Interviewer: Which surface of the target does the binder cover?

Designer: An exposed stretch of sheet, with its flanking helices and loops, on a glyoxalase-like domain-containing protein from Thermosporothrix. The structures and binding outcomes here are all predictions, with no affinity measurements behind them.

Interviewer: The target sequence is MKLNFICRLVKDVPQTVHFWREVMQRPITYYDESIGYASVDTGGTTLAIFRQAAFSRMLNMEIPESCHTYLSFQVENLDTTFADLIRRGAKEFRSQQDFPALHARQA

The 78-residue starting minibinder is SDSELAEILFWAQVIAAAKDPEARRAVLRSLRRHFFPDDPEGFRAVLALIRYLEREGGRFPRGFIVVDKDGRFRPFDL

Modelled complex:
Amino acid sequence: MKLNFICRLVKDVPQTVHFWREVMQRPITYYDESIGYASVDTGGTTLAIFRQAAFSRMLNMEIPESCHTYLSFQVENLDTTFADLIRRGAKEFRSQQDFPALHARQA
Amino acid sequence: SDSELAEILFWAQVIAAAKDPEARRAVLRSLRRHFFPDDPEGFRAVLALIRYLEREGGRFPRGFIVVDKDGRFRPFDL
């Protein structure tokens, strides 16, 4: 299991981008201020920065101030991993997704 | 890359959950320009995924996702 993507909701996107670009000296791989989004290459994992107010408004979702990280994990076998996680107490969000993978088209 | 695929899947879920049509359109335009500048077939695949997610209710997970190499994924709540 490999953590391949993180999205962090922040109050100030330009300030956070400045921190990662200038202080942490990481490449900015995506930056669109008009939608309040940027992404940072942290050495194999993408760290996305999303303006909290824009995200909350777009989804009509309440976001606590101590907010909140979206995580994505790469796994080798989806069905086995899903079954193991459910057995260990993870809560399924929705029914299984059957749509064909984007990866096969981009390889 | 697996990280790029994961970023696209994040966006597909955000767009599918969007309640603001103008914001949804702006994000779609940005995603197309950034990830699919010369790839209309790839962009159509993302649109098909977004439509599928909208038919499933268009909700955004509060937990995490797991993703295989083919871009199939399962979302979890906390």

What is your best estimate for replacing binder Ile65 with Met and Val66 with Ile?

Designer: Binding strengthens, by this estimate, and the mutant becomes the incumbent, the design to beat. Met65 keeps its backbone hydrogen bonds to target Leu71 and Phe73. Val66 touches target Val75 and Leu78; the larger Ile also reaches Thr81, Phe82 and Leu85. Filling that greasy pocket may help, though neither replacement is tested alone.

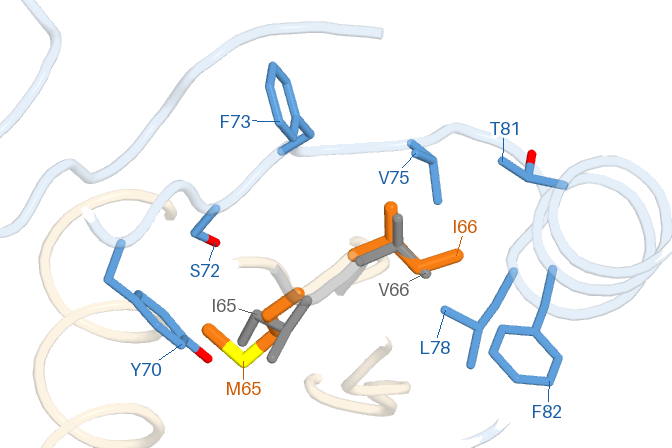
Ile65 to Met and Val66 to Ile near target Phe73, Leu78 and Phe82, with old side chains gray, new ones orange and target residues blue. In every panel, a dashed line is a polar contact in that particular model; the text counts only contacts that most of the models share.

Interviewer: Assess whether Gln13 to Leu with Lys19 to Arg damages binding.

Designer: It does; predicted binding suffers badly, and no reliable complex emerges. In the incumbent, Gln13 hydrogen-bonds to target Tyr70, which a Leu side chain cannot do, and Lys19 lies against target Leu59 and Asn60. Either replacement could be responsible.

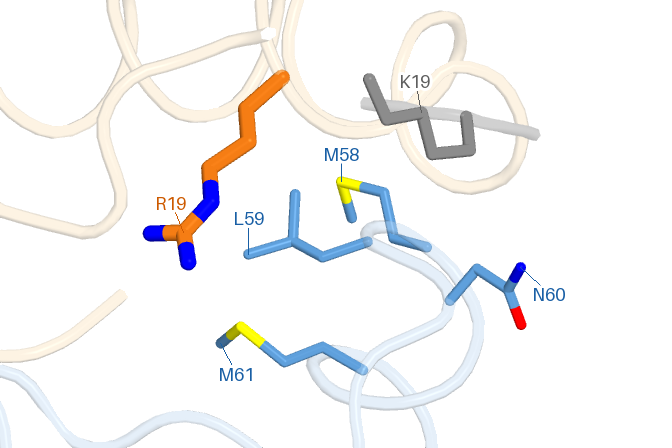
Lys19 to Arg, overlaid on the incumbent's pose, by target Met58, Leu59 and Asn60.

Interviewer: Does Phe10 to Leu weaken the interaction?

Designer: No, the modelled interaction is essentially unaffected, so Phe stays. Leu still meets target Phe5, Cys7 and Tyr70 but loses Phe50, which binder Val14 picks up, perhaps compensating. Binder Gln13 also loses its hydrogen bond, so that bond alone seems dispensable.

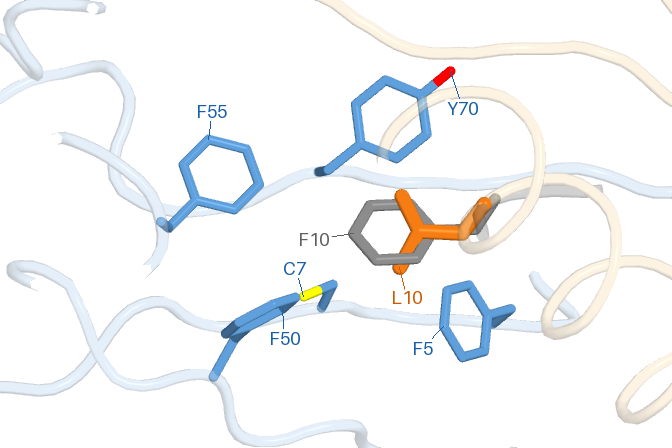
Phe10 to Leu among target Phe5, Cys7, Phe50 and Tyr70.

Interviewer: Would Trp11 to Thr strengthen, weaken or preserve binding?

Designer: Preserve it, by this estimate; the incumbent stands. Trp rests on target Ile35 and Tyr37 and hydrogen-bonds to the latter, whereas Thr only grazes Tyr37. The big ring appears unnecessary.

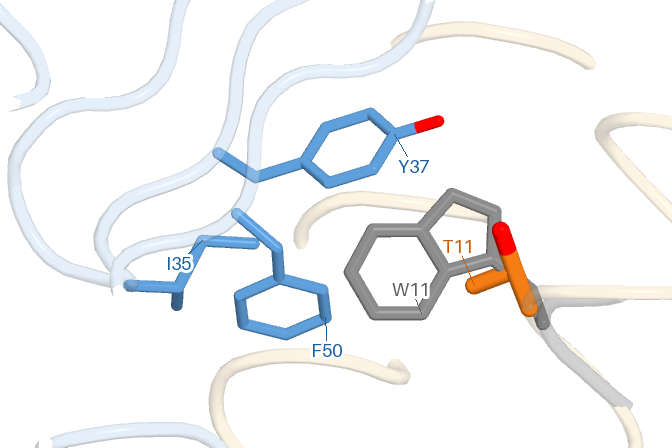
Trp11 to Thr beside target Ile35, Tyr37 and Phe50.

Interviewer: Do Ser3 to Asn and Arg72 to Glu damage binding?

Designer: They do; computed binding suffers, and both are dropped. Asn3 keeps a hydrogen bond to target Gly44 and trades the one to Asn4 for Thr46. Glu72 loses Arg's salt bridge with target Asp79 and most contact with Leu78. Putting an acid near an acid is a plausible cause, but is not isolated.

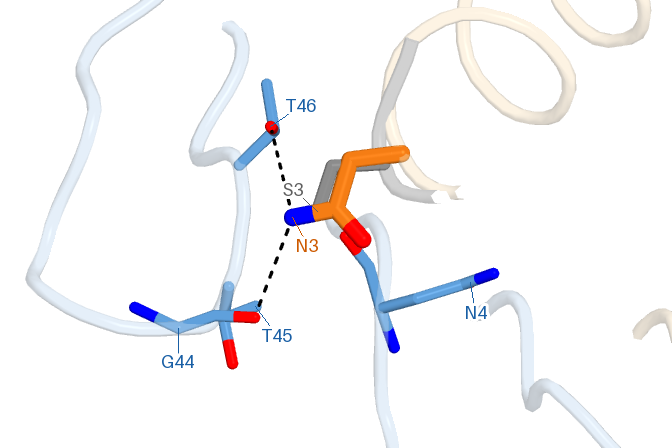
Ser3 to Asn near target Asn4, Gly44 and Thr46.

Interviewer: Does Arg33 to Gln with Gly58 to Gln weaken the interaction?

Designer: No, it is predicted to be much the same, and neither is kept. Position 33 gives up its salt bridge with target Asp32, while position 58 gains contact with target Phe93. The effects may cancel, or both may be small.

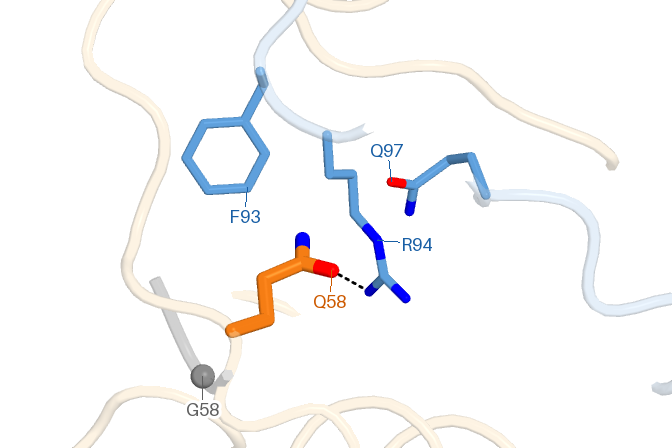
Gly58 to Gln near target Phe93, Arg94 and Gln97.

Interviewer: What is your estimate for Glu7 to Val with Phe10 to Tyr?

Designer: Much weaker binding, by this estimate, with no trustworthy placement of the binder. Val cannot make Glu7's hydrogen bond to target Tyr37, and Tyr10 would bring a hydroxyl into the hydrophobic patch around target Phe5 and Phe50. Either could hurt.

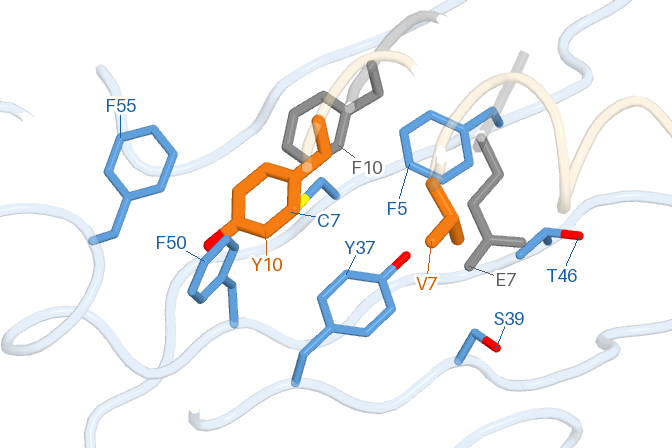
Glu7 to Val and Phe10 to Tyr, overlaid on the incumbent's pose, near target Phe5, Tyr37 and Phe50.

Interviewer: Assess whether Arg62 to Leu damages binding.

Designer: It doesn't; predicted binding improves, making this the incumbent. Both side chains touch target Cys67, and binder Leu78 now does too. With target Met61 and Ile63 nearby, this spot probably suits a hydrocarbon better than a charge.

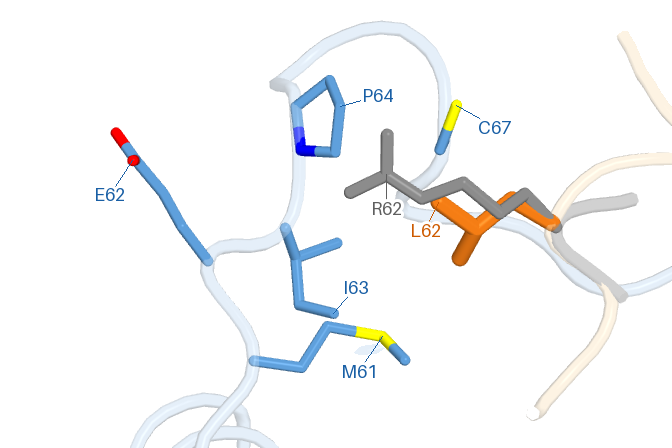
Arg62 to Leu by target Met61, Ile63 and Cys67.

Interviewer: Does Pro75 to Ser weaken the interaction?

Designer: No, the modelled interaction tightens, and Ser is carried forward. Both residues lie against target Phe93 and share backbone hydrogen bonding with it, so the contacts don't explain the gain. Possibly the strand relaxes without proline's ring.

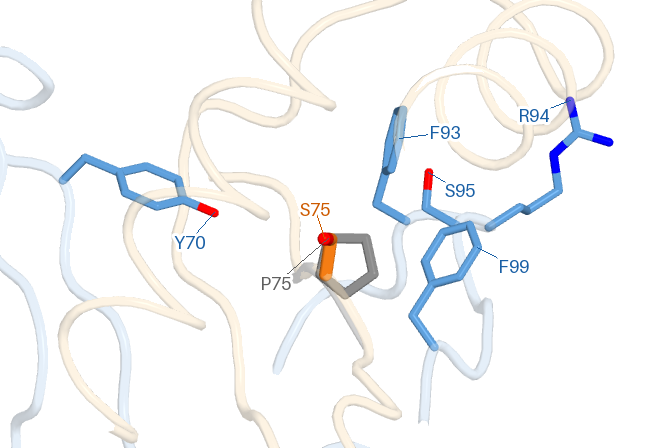
Pro75 to Ser beside target Phe93 and Arg94.

Interviewer: How do you expect Asp2 to Glu to affect binding?

Designer: It preserves it, by this estimate, so Asp remains. The longer acid loses a backbone hydrogen bond to target Asn4 but keeps the salt bridge with target Lys2, suggesting some freedom in length.

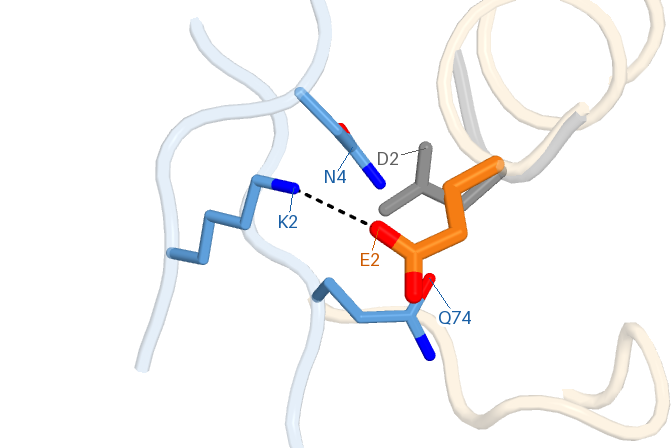
Asp2 to Glu near target Lys2, Asn4 and Gln74.

Interviewer: Do Trp11 to Leu and Asp77 to Asn damage binding?

Designer: They don't; computed binding improves, and both join the incumbent. Leu11 keeps contact with target Tyr37, giving up Trp's hydrogen bond and its reach to Tyr30 and Ile35, while binder Val14 gains target Phe50. Asn77 sheds a charge but keeps the backbone bond to target Lys91. The smaller Leu may let the helix settle, though the credit can't be divided.

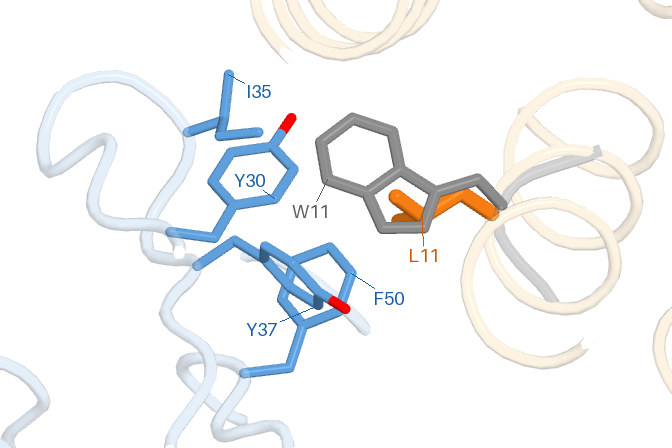
Trp11 to Leu among target Tyr30, Ile35, Tyr37 and Phe50.

Interviewer: Does Glu7 to Ala weaken the interaction?

Designer: Yes, it weakens the predicted interaction, so Glu stays. Ala still touches target Phe5 but loses the hydrogen bonds to target Tyr37 and Ser39. Those hydroxyls seem to want an acceptor, which the earlier Val also lacks.

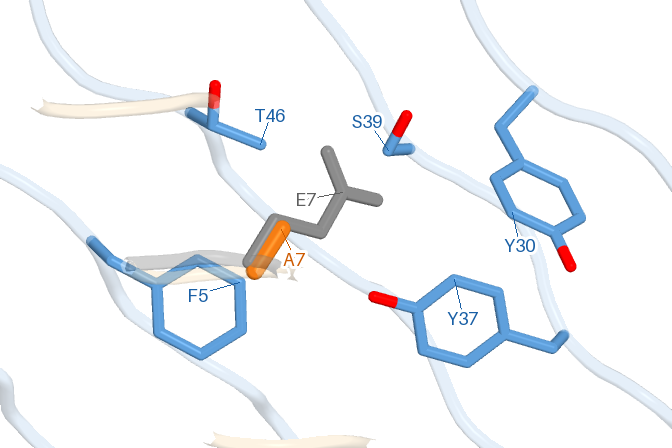
Glu7 to Ala near target Phe5, Tyr37 and Ser39.

Interviewer: What is your estimate for Phe35 to Asp with Tyr52 to Trp?

Designer: Binding weakens sharply, by this estimate, and no dependable binding arrangement appears. Asp would put a charge where Phe35 rests on target Tyr30. Trp would add bulk where Tyr52 meets target Gln97 and Phe99. The pair doesn't reveal which matters.

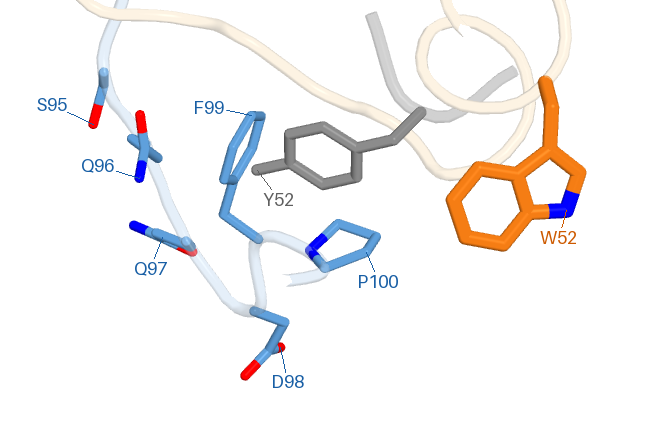
Tyr52 to Trp, overlaid on the incumbent's pose, by target Gln97 and Phe99.

Interviewer: Assess whether Lys19 to Trp with Phe35 to Gln damages binding.

Designer: It does, severely, in the prediction; the binder again finds no convincing position. Trp might crowd target Leu59 and Asn60, and Gln removes the ring against target Tyr30. Every mutant altering binder position 19 or 35 fares very poorly, but always with a second replacement.

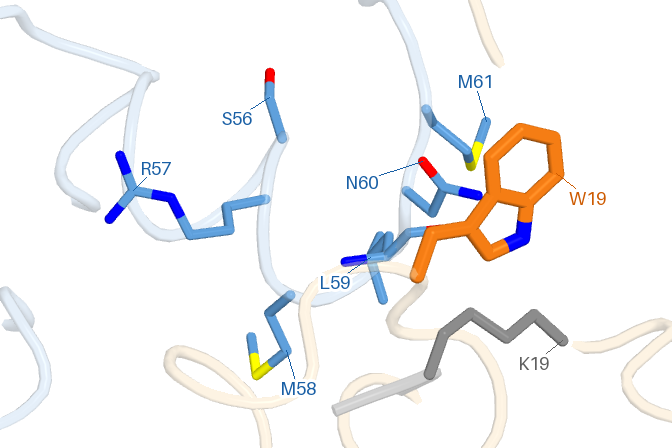
Lys19 to Trp, overlaid on the incumbent's pose, by target Met58, Leu59 and Asn60.

Interviewer: Does Glu4 to Asn weaken the interaction?

Designer: No, the computed interaction is about the same, and the incumbent holds. The salt bridge with target Arg105 disappears, and Asn merely brushes target Gln106. That charge pair apparently contributes little.

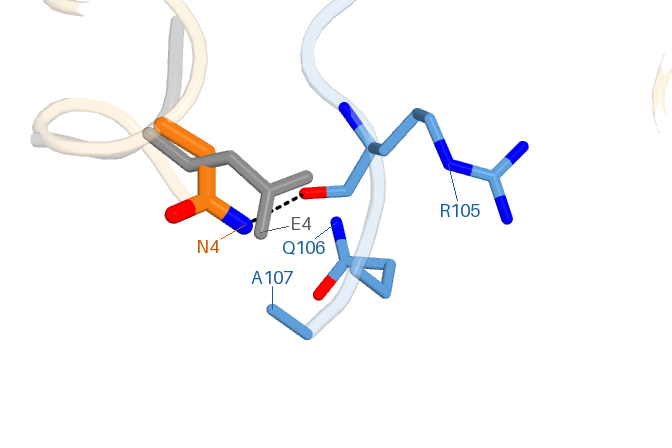
Glu4 to Asn near target Arg105 and Gln106.

Interviewer: Would Glu56 to Pro with Asn77 to Pro strengthen, weaken or preserve binding?

Designer: Weaken it, by this estimate, so neither is kept. Pro77 still touches target Phe93 but loses the backbone bond to Lys91, consistent with proline's missing amide hydrogen. Glu56 hardly contacts the target, yet proline there could disturb the binder's helix.

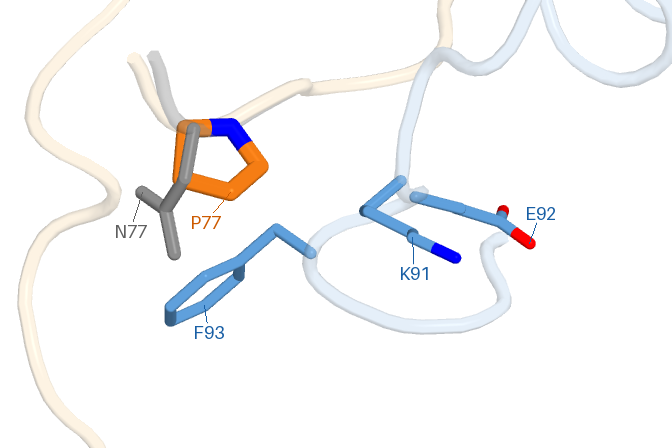
Asn77 to Pro alongside target Lys91, Glu92 and Phe93.

Interviewer: Assess whether Tyr52 to Ala damages binding.

Designer: It doesn't; predicted binding is stable, and the incumbent remains. Ala loses the packing and hydrogen bond with target Gln97 but still touches Phe99, so a ring seems optional here.

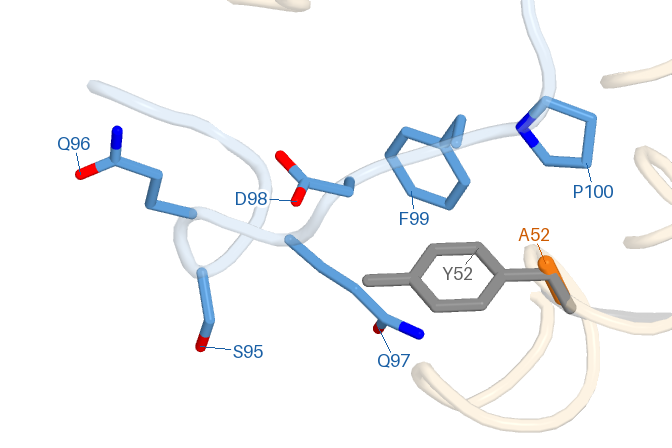
Tyr52 to Ala by target Gln97 and Phe99.

Interviewer: Does Ser1 to Lys with Ile66 to Met weaken the interaction?

Designer: Yes, it greatly weakens the modelled interaction, and both are discarded. Position 1 has little target contact either way. Met66 keeps target Val75, Thr81 and Leu85 but loses Leu78 and Phe82. Branched Ile may fit better, although Lys could share the blame, since nearby binder Ser3 also loses hydrogen bonds.

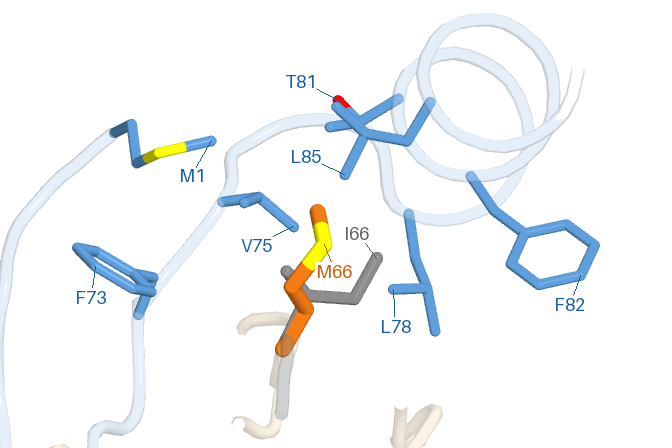
Ile66 to Met among target Val75, Leu78, Phe82 and Leu85.

Interviewer: Which design comes out best overall?

Designer: The one carrying Leu11, Leu62, Met65, Ile66, Ser75 and Asn77, predicted to bind far better than the start: SDSELAEILFLAQVIAAAKDPEARRAVLRSLRRHFFPDDPEGFRAVLALIRYLEREGGRFPLGFMIVDKDGRFRSFNL

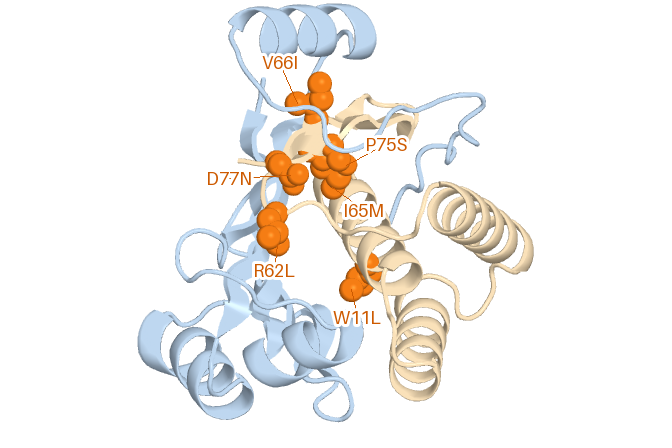
The final complex, with the target pale blue, the binder pale orange and side chains that differ from the start as orange spheres.

Interviewer: So what does this target want from a binder?

Designer: The predictions favor backbone pairing of binder positions 65 and 67 with target Leu71, Phe73 and Val75, and of 75 and 77 with target Phe93 and Lys91. They favor Leu at binder 62 and probably Ile at 66, in the pocket by target Leu78 and Phe82. On the binder's first helix, they favor Glu7 to accept hydrogen bonds from target Tyr37 and Ser39, and Phe or Leu at 10, while 11 needs no large ring. Binder Glu4 and Tyr52 look negotiable.

They argue against stripping the polar group from binder 7, and against proline at 75. More tentatively, because the evidence comes from paired replacements, they disfavor proline at 56 or 77, an acid at 72, extra bulk at 19 and a polar side chain at 35.